# Reshaping a helical minibinder against a bacterial endonuclease

The target, an endonuclease from Bacteria candidate phyla (possibly one domain of it): MAYVYILKSLKNKKYYIGSTEDLERRIKEHNNGQGGIFSKINGPWELVSFKKCRSIQEARLQEKKVKSYKSGEAFKKIINGEVAEWSKAARC

The starting binder, 71 residues long: SEEEEELMRQYYFTVAVAYDALKNSKSFVEAQDIAWEKVFEEFGDQMSEEDVDFAVYMGLEIAEDIIAAEQ

The two are predicted to dock like this:
Amino acid sequence: MAYVYILKSLKNKKYYIGSTEDLERRIKEHNNGQGGIFSKINGPWELVSFKKCRSIQEARLQEKKVKSYKSGEAFKKIINGEVAEWSKAARC
Amino acid sequence: SEEEEELMRQYYFTVAVAYDALKNSKSFVEAQDIAWEKVFEEFGDQMSEEDVDFAVYMGLEIAEDIIAAEQ
């Protein structure tokens, strides 16, 4: 099982789209400053949306697809909870 | 500190290769693939693939801003 996910920087409002086999671990790493210099300087990060995939290969394909949307209408529908395959994260 | 210096080296290297990749590519996705390979080759013993993914994506965002400012 793997995930494609979307983070939003609470500092500068930029988005990151990524894929991982362990979503909870990866989010924790970003918010603990353990995801590298870019994660550290742009933190904190909010999980906005994610999609569960059957494999990491599928998650990477979905990641590339979402990245190709840029900030267009398809991307906005995902982050606004308008696409059924994508789960909207709780706002905390 | 030595750790901070290495993190800054990662930053500058990533932004530089991202900038070059954007200048020489037809799309953001193509530039991402090019920059990813260069960053992984340079830092793959220090950064996981997920960390390289993150760094390259963010470095490309920064490089796009730099290019836009040059216009």
């Amino acid at each position: 099982m793997a995930y494609v996910y979307i983070l939003k920087s609470l500092k500068n409002k930029k988005y990151y789209i990524g894929s991982t086999e362990d979503l909870e671990r990866r989010i924790k790493e970003h918010n603990n400053g353990q995801g590298g210099i870019f994660s550290k300087i742009n933190g904190p990060w909010e999980l906005v949306s994610f999609k569960k995939c059957r494999s990491i290969q599928e998650a990477r394909l979905q990641e590339k697809k979402v990245k190709s949307y840029k900030s267009g209408e398809a991307f906005k529908k995902i982050i606004n909870g308008e696409v059924a395959e994508w789960s909207k994260a709780a706002r905390c | 500190s030595e750790e901070e210096e290495e993190l800054m080296r990662q930053y500058y290297f990533t932004v530089a290769v991202a900038y070059d990749a954007l200048k020489n590519s037809k799309s953001f996705v193509e530039a991402q693939d090019i920059a990813w390979e260069k960053v992984f080759e340079e830092f793959g013993d220090q950064m996981s693939e997920e960390d390289v993914d993150f760094a390259v994506y963010m470095g490309l965002e920064i490089a796009e801003d730099i290019i836009a400012a040059e216009q």

The site combines nonpolar side chains (the target's Tyr16, Ile37, Phe38, Ile41 and Trp45) with basic ones such as Lys14, Arg26, Arg60, Lys67 and Lys70. The binder initially meets it with helices 1 and 3. Every structure and outcome here is a computational prediction, with no laboratory measurement behind it.

Each step starts from the running best and is compared with it; swaps carry forward only where stated. Swapped residues are the binder's, and the residues they touch are the target's.

## Step 1: Aspartate at 32

Helix 2 takes aspartate in place of Gln32, which only grazes Lys67. Predicted affinity is higher, and this becomes the running best. Asp32 forms a salt bridge with Lys67, and the binder's Phe28, Val29 and Asp33 gain contacts nearby. The negative charge probably draws helix 2 toward this lysine-rich patch.

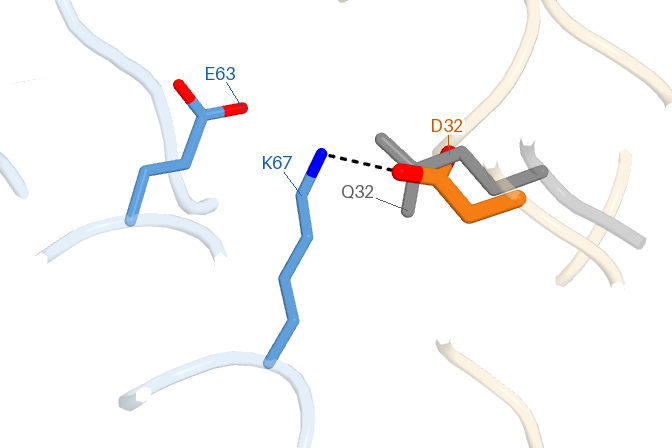
Aspartate in place of Gln32 near Glu63 and Lys67, with the old side chain gray, the new one orange and target residues blue. Dashes in these pictures mark polar contacts in a single prediction; only those that persist from model to model count as bonds in the text.

## Step 2: Glutamine at 54

Glutamine goes in place of Phe54, which nestles among Tyr16, His30, Phe38, Ser39 and Trp45. The design ranks worse. Gln54 hydrogen-bonds to His30 and the Tyr16 backbone but misses Phe38 and Trp45, suggesting that this aromatic pocket prefers a ring.

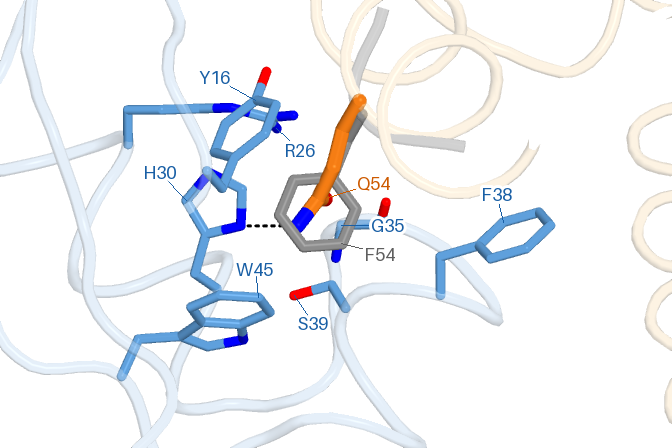
Glutamine in place of Phe54, with Tyr16, His30, Phe38 and Trp45.

## Step 3: Glutamate at 28, tyrosine at 29, leucine at 57

This step puts glutamate in place of Phe28 (against Lys67 and Lys70), tyrosine in place of Val29 (against Lys64, Lys67 and Ser68), and leucine in place of Tyr57 (against Tyr16, Ile17 and Lys67). Predicted binding is weaker. Glu28 pairs with Lys70, but Tyr29 keeps only Ser68 and Leu57 loses Ile17. The lost packing may outweigh the new salt bridge.

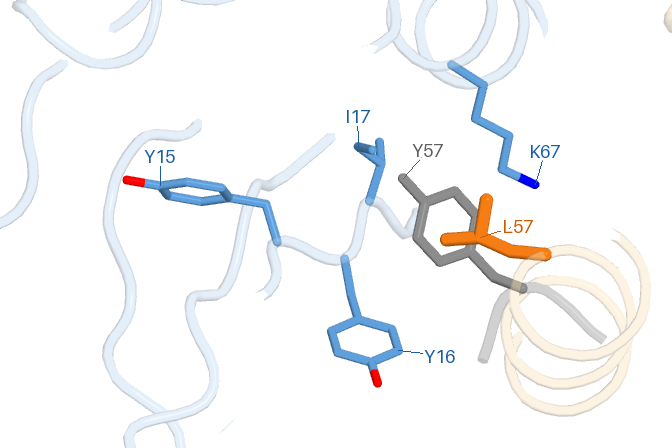
Leucine in place of Tyr57, with Tyr16, Ile17 and Lys67.

## Step 4: Glutamate at 53, proline at 64

Glutamate comes in place of Asp53, near the similarly charged Glu63, and proline in place of Glu64, which pairs with Lys70. The result is a poorer predicted binder. Glu53 reaches Lys67 but remains near Glu63. Pro64 gives up the salt bridge and, lacking a backbone NH, may distort helix 3.

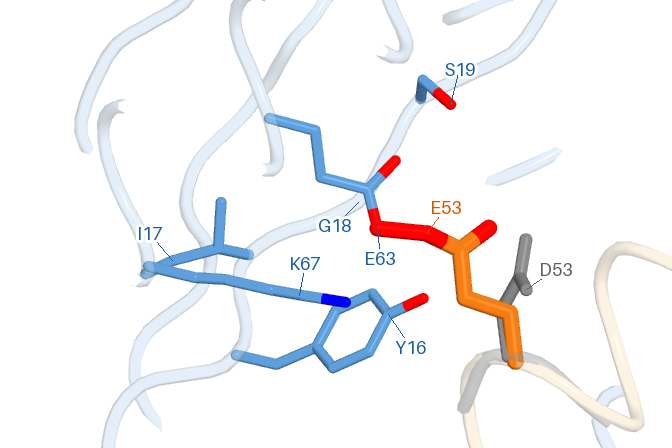
Glutamate in place of Asp53, with Glu63 and Lys67.

## Step 5: Isoleucine at 7, alanine at 50, valine at 55

Here isoleucine stands in place of Leu7 (grazing Ile37), alanine in place of Glu50 (bonded to Thr20, Arg25 and Arg26), and valine in place of Ala55 (against Phe38). The variant is inferior by the score. Ile7 and Val55 rest on the same partners, while Ala50 keeps only a backbone hydrogen bond to Arg26. Losing glutamate's polar network is a plausible cost, though it is not isolated.

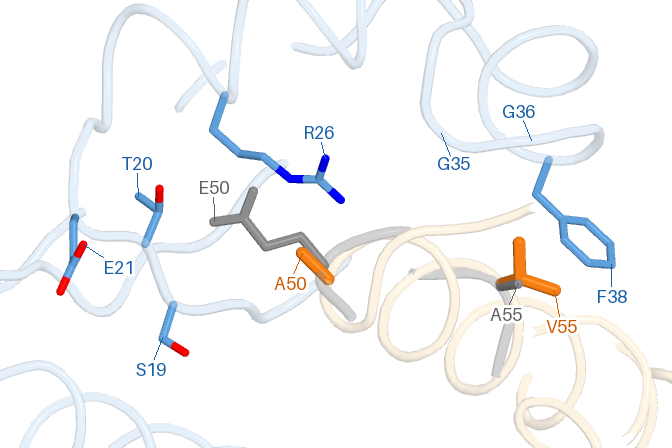
Alanine in place of Glu50 and valine in place of Ala55, with Thr20, Arg26 and Phe38.

## Step 6: Asparagine at 14, alanine at 15, tyrosine at 29

The swaps are asparagine in place of Thr14 and alanine in place of Val15, both against Phe38, plus tyrosine in place of Val29, by Lys64, Lys67 and Ser68. Predicted affinity is lower. Asn14 still meets Phe38, but Ala15 falls short and Tyr29 touches only Lys64, so both patches seem less snug.

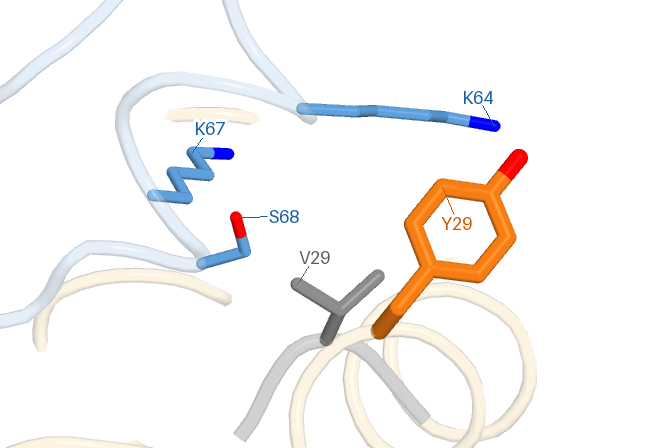
Tyrosine in place of Val29, with Lys64, Lys67 and Ser68.

## Step 7: Phenylalanine at 11, arginine at 50

Phenylalanine goes in place of Tyr11, which covers Ile37, Phe38 and Ile41, and arginine in place of Glu50, the partner of Thr20, Arg25 and Arg26. This pair ranks worse. Phe11 preserves the packing, making the charge reversal the likelier cause: Arg50 trades glutamate's partners for Ile56 and the Ser19 backbone, close to positive Arg60.

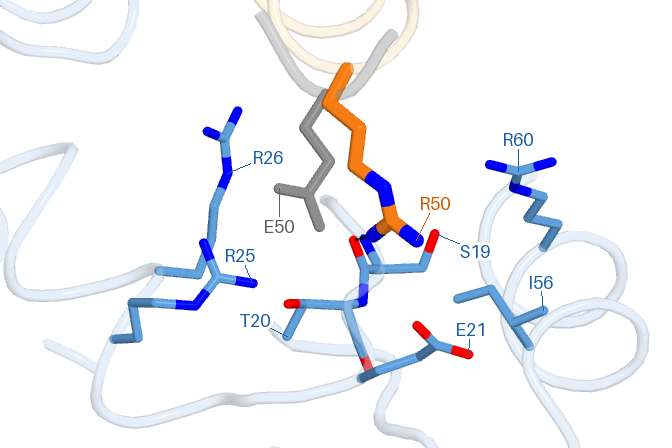
Arginine in place of Glu50, with Ser19, Arg25, Ile56 and Arg60.

## Step 8: Phenylalanine at 59

The lone swap is phenylalanine in place of Gly59, which just brushes Phe38. Predicted binding is weaker. The new ring lies against Phe38, but the binder's Val15 loses that contact and its Tyr11 leaves Ile37 and Ile41. The bulk probably pushes helix 1 aside.

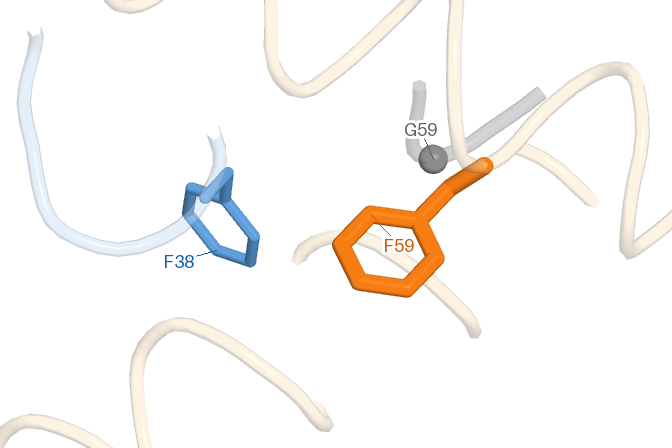
Phenylalanine in place of Gly59, beside Phe38.

## Step 9: Tyrosine at 55, leucine at 57

Helix 3 takes tyrosine in place of Ala55, next to Phe38, and leucine in place of Tyr57, on Tyr16, Ile17 and Lys67. This is a poorer predicted binder. Leu57 keeps those partners and Tyr55 adds Gly36 and Ile37, yet the binder's Val15, Phe28 and Val29 lose contacts, perhaps because the larger side chain shifts the fit.

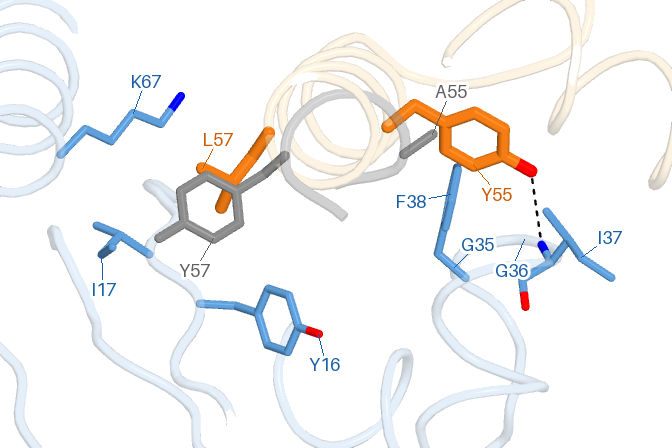
Tyrosine in place of Ala55 and leucine in place of Tyr57, with Tyr16, Ile37, Phe38 and Lys67.

## Step 10: Glutamate at 7, phenylalanine at 57

Glutamate comes in place of Leu7, at the edge of Ile37, and phenylalanine in place of Tyr57, on Tyr16, Ile17 and Lys67. The design is superior by the score and becomes the running best. Glu7 rests on Ile37 and pairs with Lys40. Phe57 keeps its packing and adds Lys70, which the binder's Glu61 now pairs with too. Either swap could be responsible.

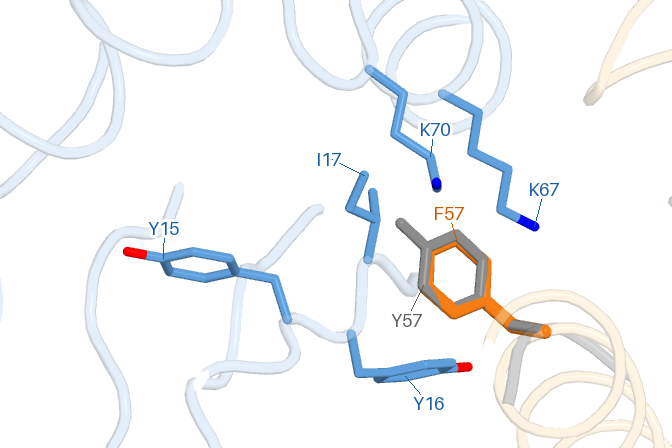
Phenylalanine in place of Tyr57, with Tyr16, Ile17, Lys67 and Lys70.

## Step 11: Tryptophan at 50, serine at 54

This step puts tryptophan in place of Glu50, by Thr20, Arg25 and Arg26, and serine in place of Phe54, in the aromatic pocket. Predicted affinity is far lower. The binder's placement is too uncertain to read contacts from; removing an acid and a pocket-filling ring together may leave it poorly anchored.

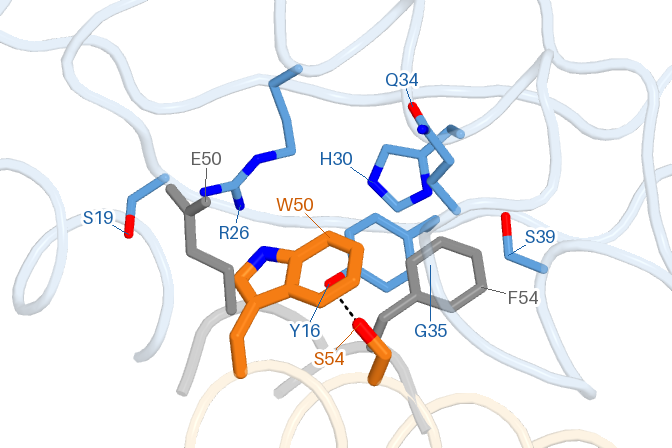
Tryptophan in place of Glu50 and serine in place of Phe54, with Tyr16, Arg26 and His30.

## Step 12: Tryptophan at 54

Tryptophan goes in place of Phe54, among Tyr16, His30, Phe38, Ser39 and Trp45. It ranks far worse. Trp54 keeps all these neighbors and also reaches the target's Leu7, so the contacts do not explain the drop. The double ring may simply be too large.

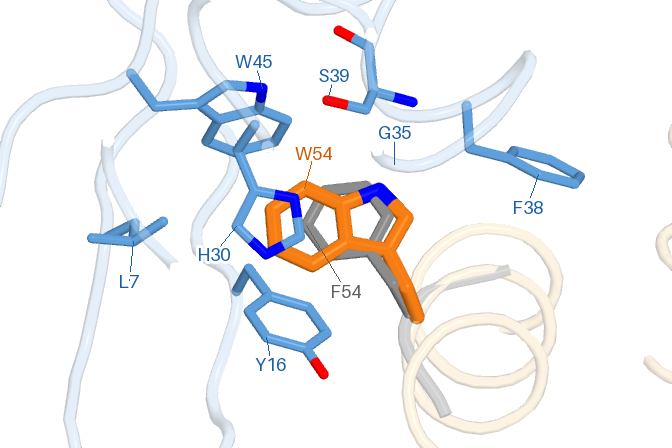
Tryptophan in place of Phe54, with the target's Leu7, Tyr16, His30 and Trp45.

## Step 13: Arginine at 11, leucine at 55

The binder gets arginine in place of Tyr11, over Ile37, Phe38 and Ile41, and leucine in place of Ala55, beside Phe38. Predicted binding is much weaker. Both new residues touch only Phe38, and the binder's Thr14 and Val15 come away from it. Charge and added bulk likely disrupt this nonpolar cluster.

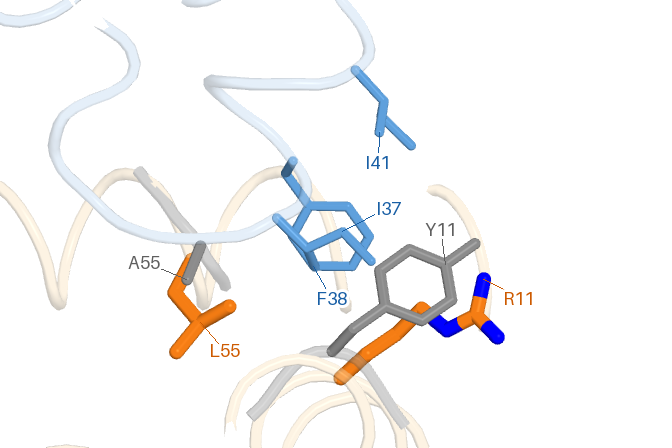
Arginine in place of Tyr11 and leucine in place of Ala55, with Ile37, Phe38 and Ile41.

## Step 14: Lysine at 51

Lysine stands in place of Asp51, which forms a salt bridge with Arg26. Predicted affinity is lower. Lys51 lies against Gly35, and the binder's Glu50 picks up an Arg26 salt bridge but loses Thr20. A positive side chain presumably makes a poor neighbor for arginine.

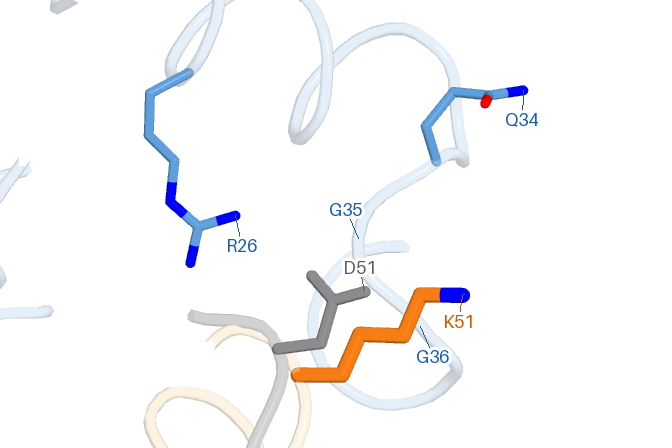
Lysine in place of Asp51, with Arg26 and Gly35.

## Step 15: Threonine at 51, valine at 59, threonine at 61

The swaps are threonine in place of Asp51 (paired with Arg26), valine in place of Gly59 (brushing Phe38), and threonine in place of Glu61 (against Lys14, paired with Lys70). The variant is far inferior by the score. Both threonines make only glancing contact. Val59 meets Phe38 while helix 1 loses packing, again suggesting crowding.

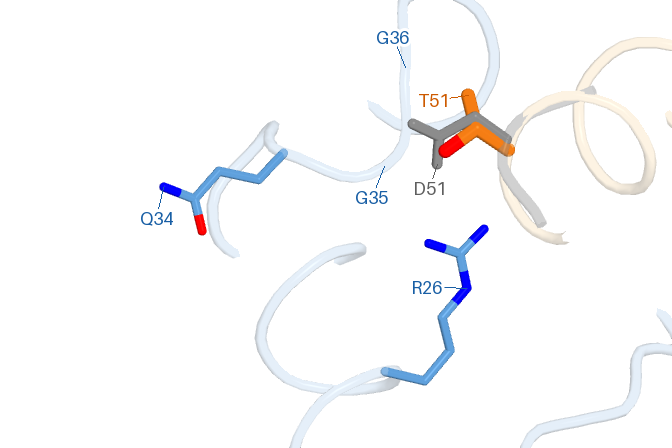
Threonine in place of Asp51, with Arg26, Gly35 and Gly36.

## Step 16: Glutamine at 51, tyrosine at 57

Glutamine comes in place of Asp51, Arg26's partner, and tyrosine returns in place of Phe57, on Tyr16, Ile17, Lys67 and Lys70. The result is a much poorer predicted binder. Gln51 leaves Arg26 for Gly35 and the Gln34 backbone, and Tyr57 misses Lys70. Both losses may contribute, though they hardly explain so large a drop.

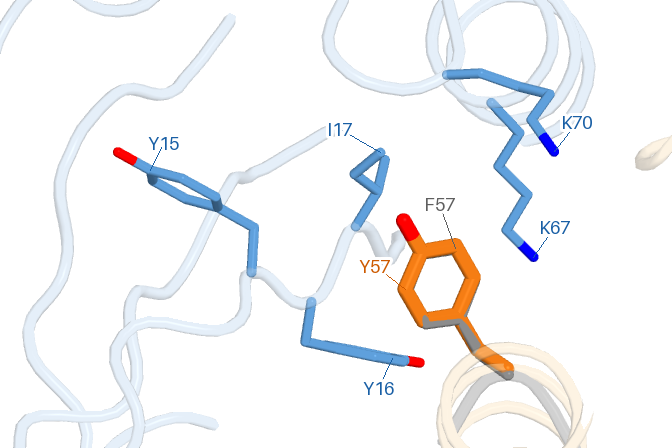
Tyrosine in place of Phe57, with Tyr16, Ile17, Lys67 and Lys70.

## Step 17: Proline at 33, glutamine at 61

Proline goes in place of Asp33, paired with Lys64, and glutamine in place of Glu61, which meets Lys14 and Lys70. Predicted affinity is about the same, and the running best stays. Pro33 has no lasting contact, while Gln61 hydrogen-bonds to the Tyr15 backbone. The lost salt bridges may be dispensable, or offset by that bond.

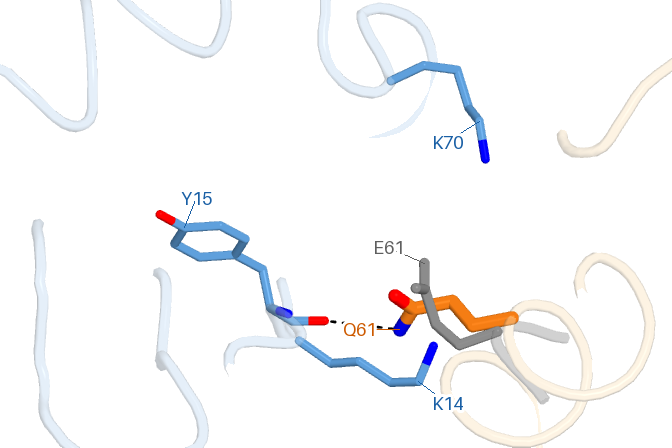
Glutamine in place of Glu61, with Lys14, Tyr15 and Lys70.

## Step 18: Glutamine at 29, glutamate at 57

This step puts glutamine in place of Val29, by Lys64, Lys67 and Ser68, and glutamate in place of Phe57, on Tyr16, Ile17, Lys67 and Lys70. The design ranks far worse. Gln29 only skims Lys64. Glu57 pairs with Lys67, which the binder's Asp32 loses, and sits near negative Glu63. Nonpolar packing seems to have been traded for little net attraction.

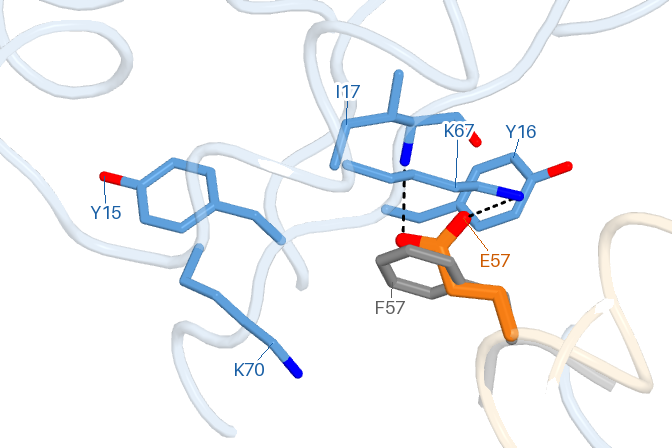
Glutamate in place of Phe57, with Tyr16, Ile17 and Lys67.

## Step 19: Asparagine at 51, arginine at 53, histidine at 54

Helix 3 takes asparagine in place of Asp51 (paired with Arg26), arginine in place of Asp53 (now paired with Arg60), and histidine in place of Phe54 (in the aromatic pocket). Predicted binding is stronger, making this the running best. Asn51 hydrogen-bonds to both Arg26 and the Gln34 backbone, and His54 keeps a ring in the pocket, though without Trp45. Arg53 lies against Arg60 despite their like charges, a repulsion perhaps eased by the binder's Asp32 and Asp33, which pair with Arg60. No swap can be credited alone.

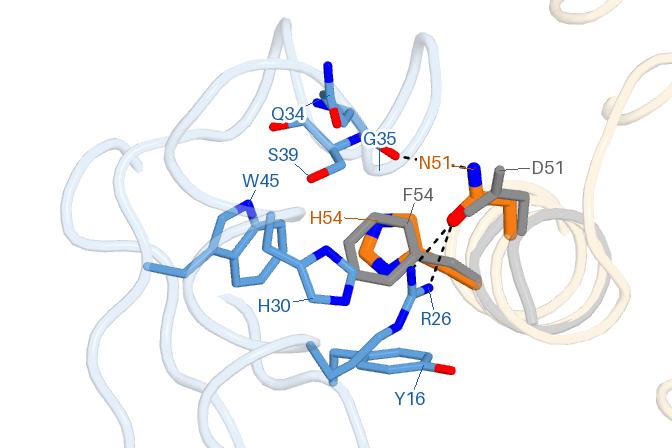
Histidine in place of Phe54 and asparagine in place of Asp51, with Tyr16, Arg26, His30 and Gln34.

## What this target wants

The best design overall carries Glu7, Asp32, Asn51, Arg53, His54 and Phe57. It ranks far better than the start, and its interface is predicted with confidence.

Its sequence: SEEEEEEMRQYYFTVAVAYDALKNSKSFVEADDIAWEKVFEEFGDQMSEENVRHAVFMGLEIAEDIIAAEQ

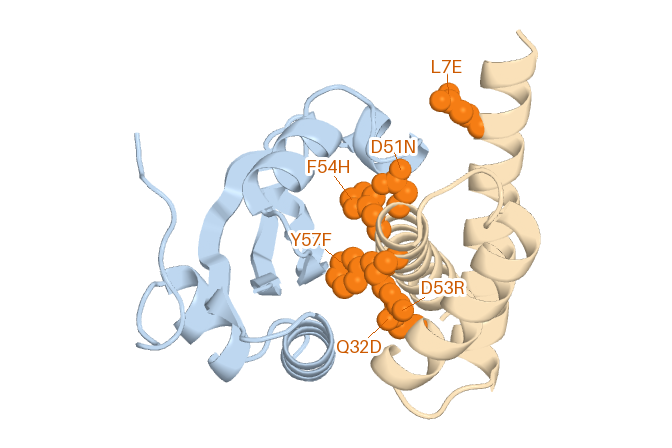
The final complex, with the target pale blue, the binder pale orange and the changed side chains as orange spheres.

The predictions favor close packing around the target's Phe38, supplied by the binder's Tyr11, Thr14, Val15, Met58 and Ile62, with small residues at 55 and 59. They favor a modest ring at binder position 54, histidine or phenylalanine, and phenylalanine at 57 against the target's Tyr16, Ile17 and Lys67.

Around that core, the preferred designs have acids at binder positions 7, 32 and 50, facing the target's Lys40, Lys67 and Arg25. Position 51 suits aspartate or asparagine, which stay bonded to the target's Arg26, and Phe28 and Val29 hold helix 2 against the lysine patch. Arg53 is supported only alongside Asn51 and His54.

The predictions argue against tryptophan or glutamine at 54, lysine at 51 and phenylalanine at 59. Less directly, since these came in combinations, they disfavor bulk at 55, charge at 11 or 57, and removing the acid at 50.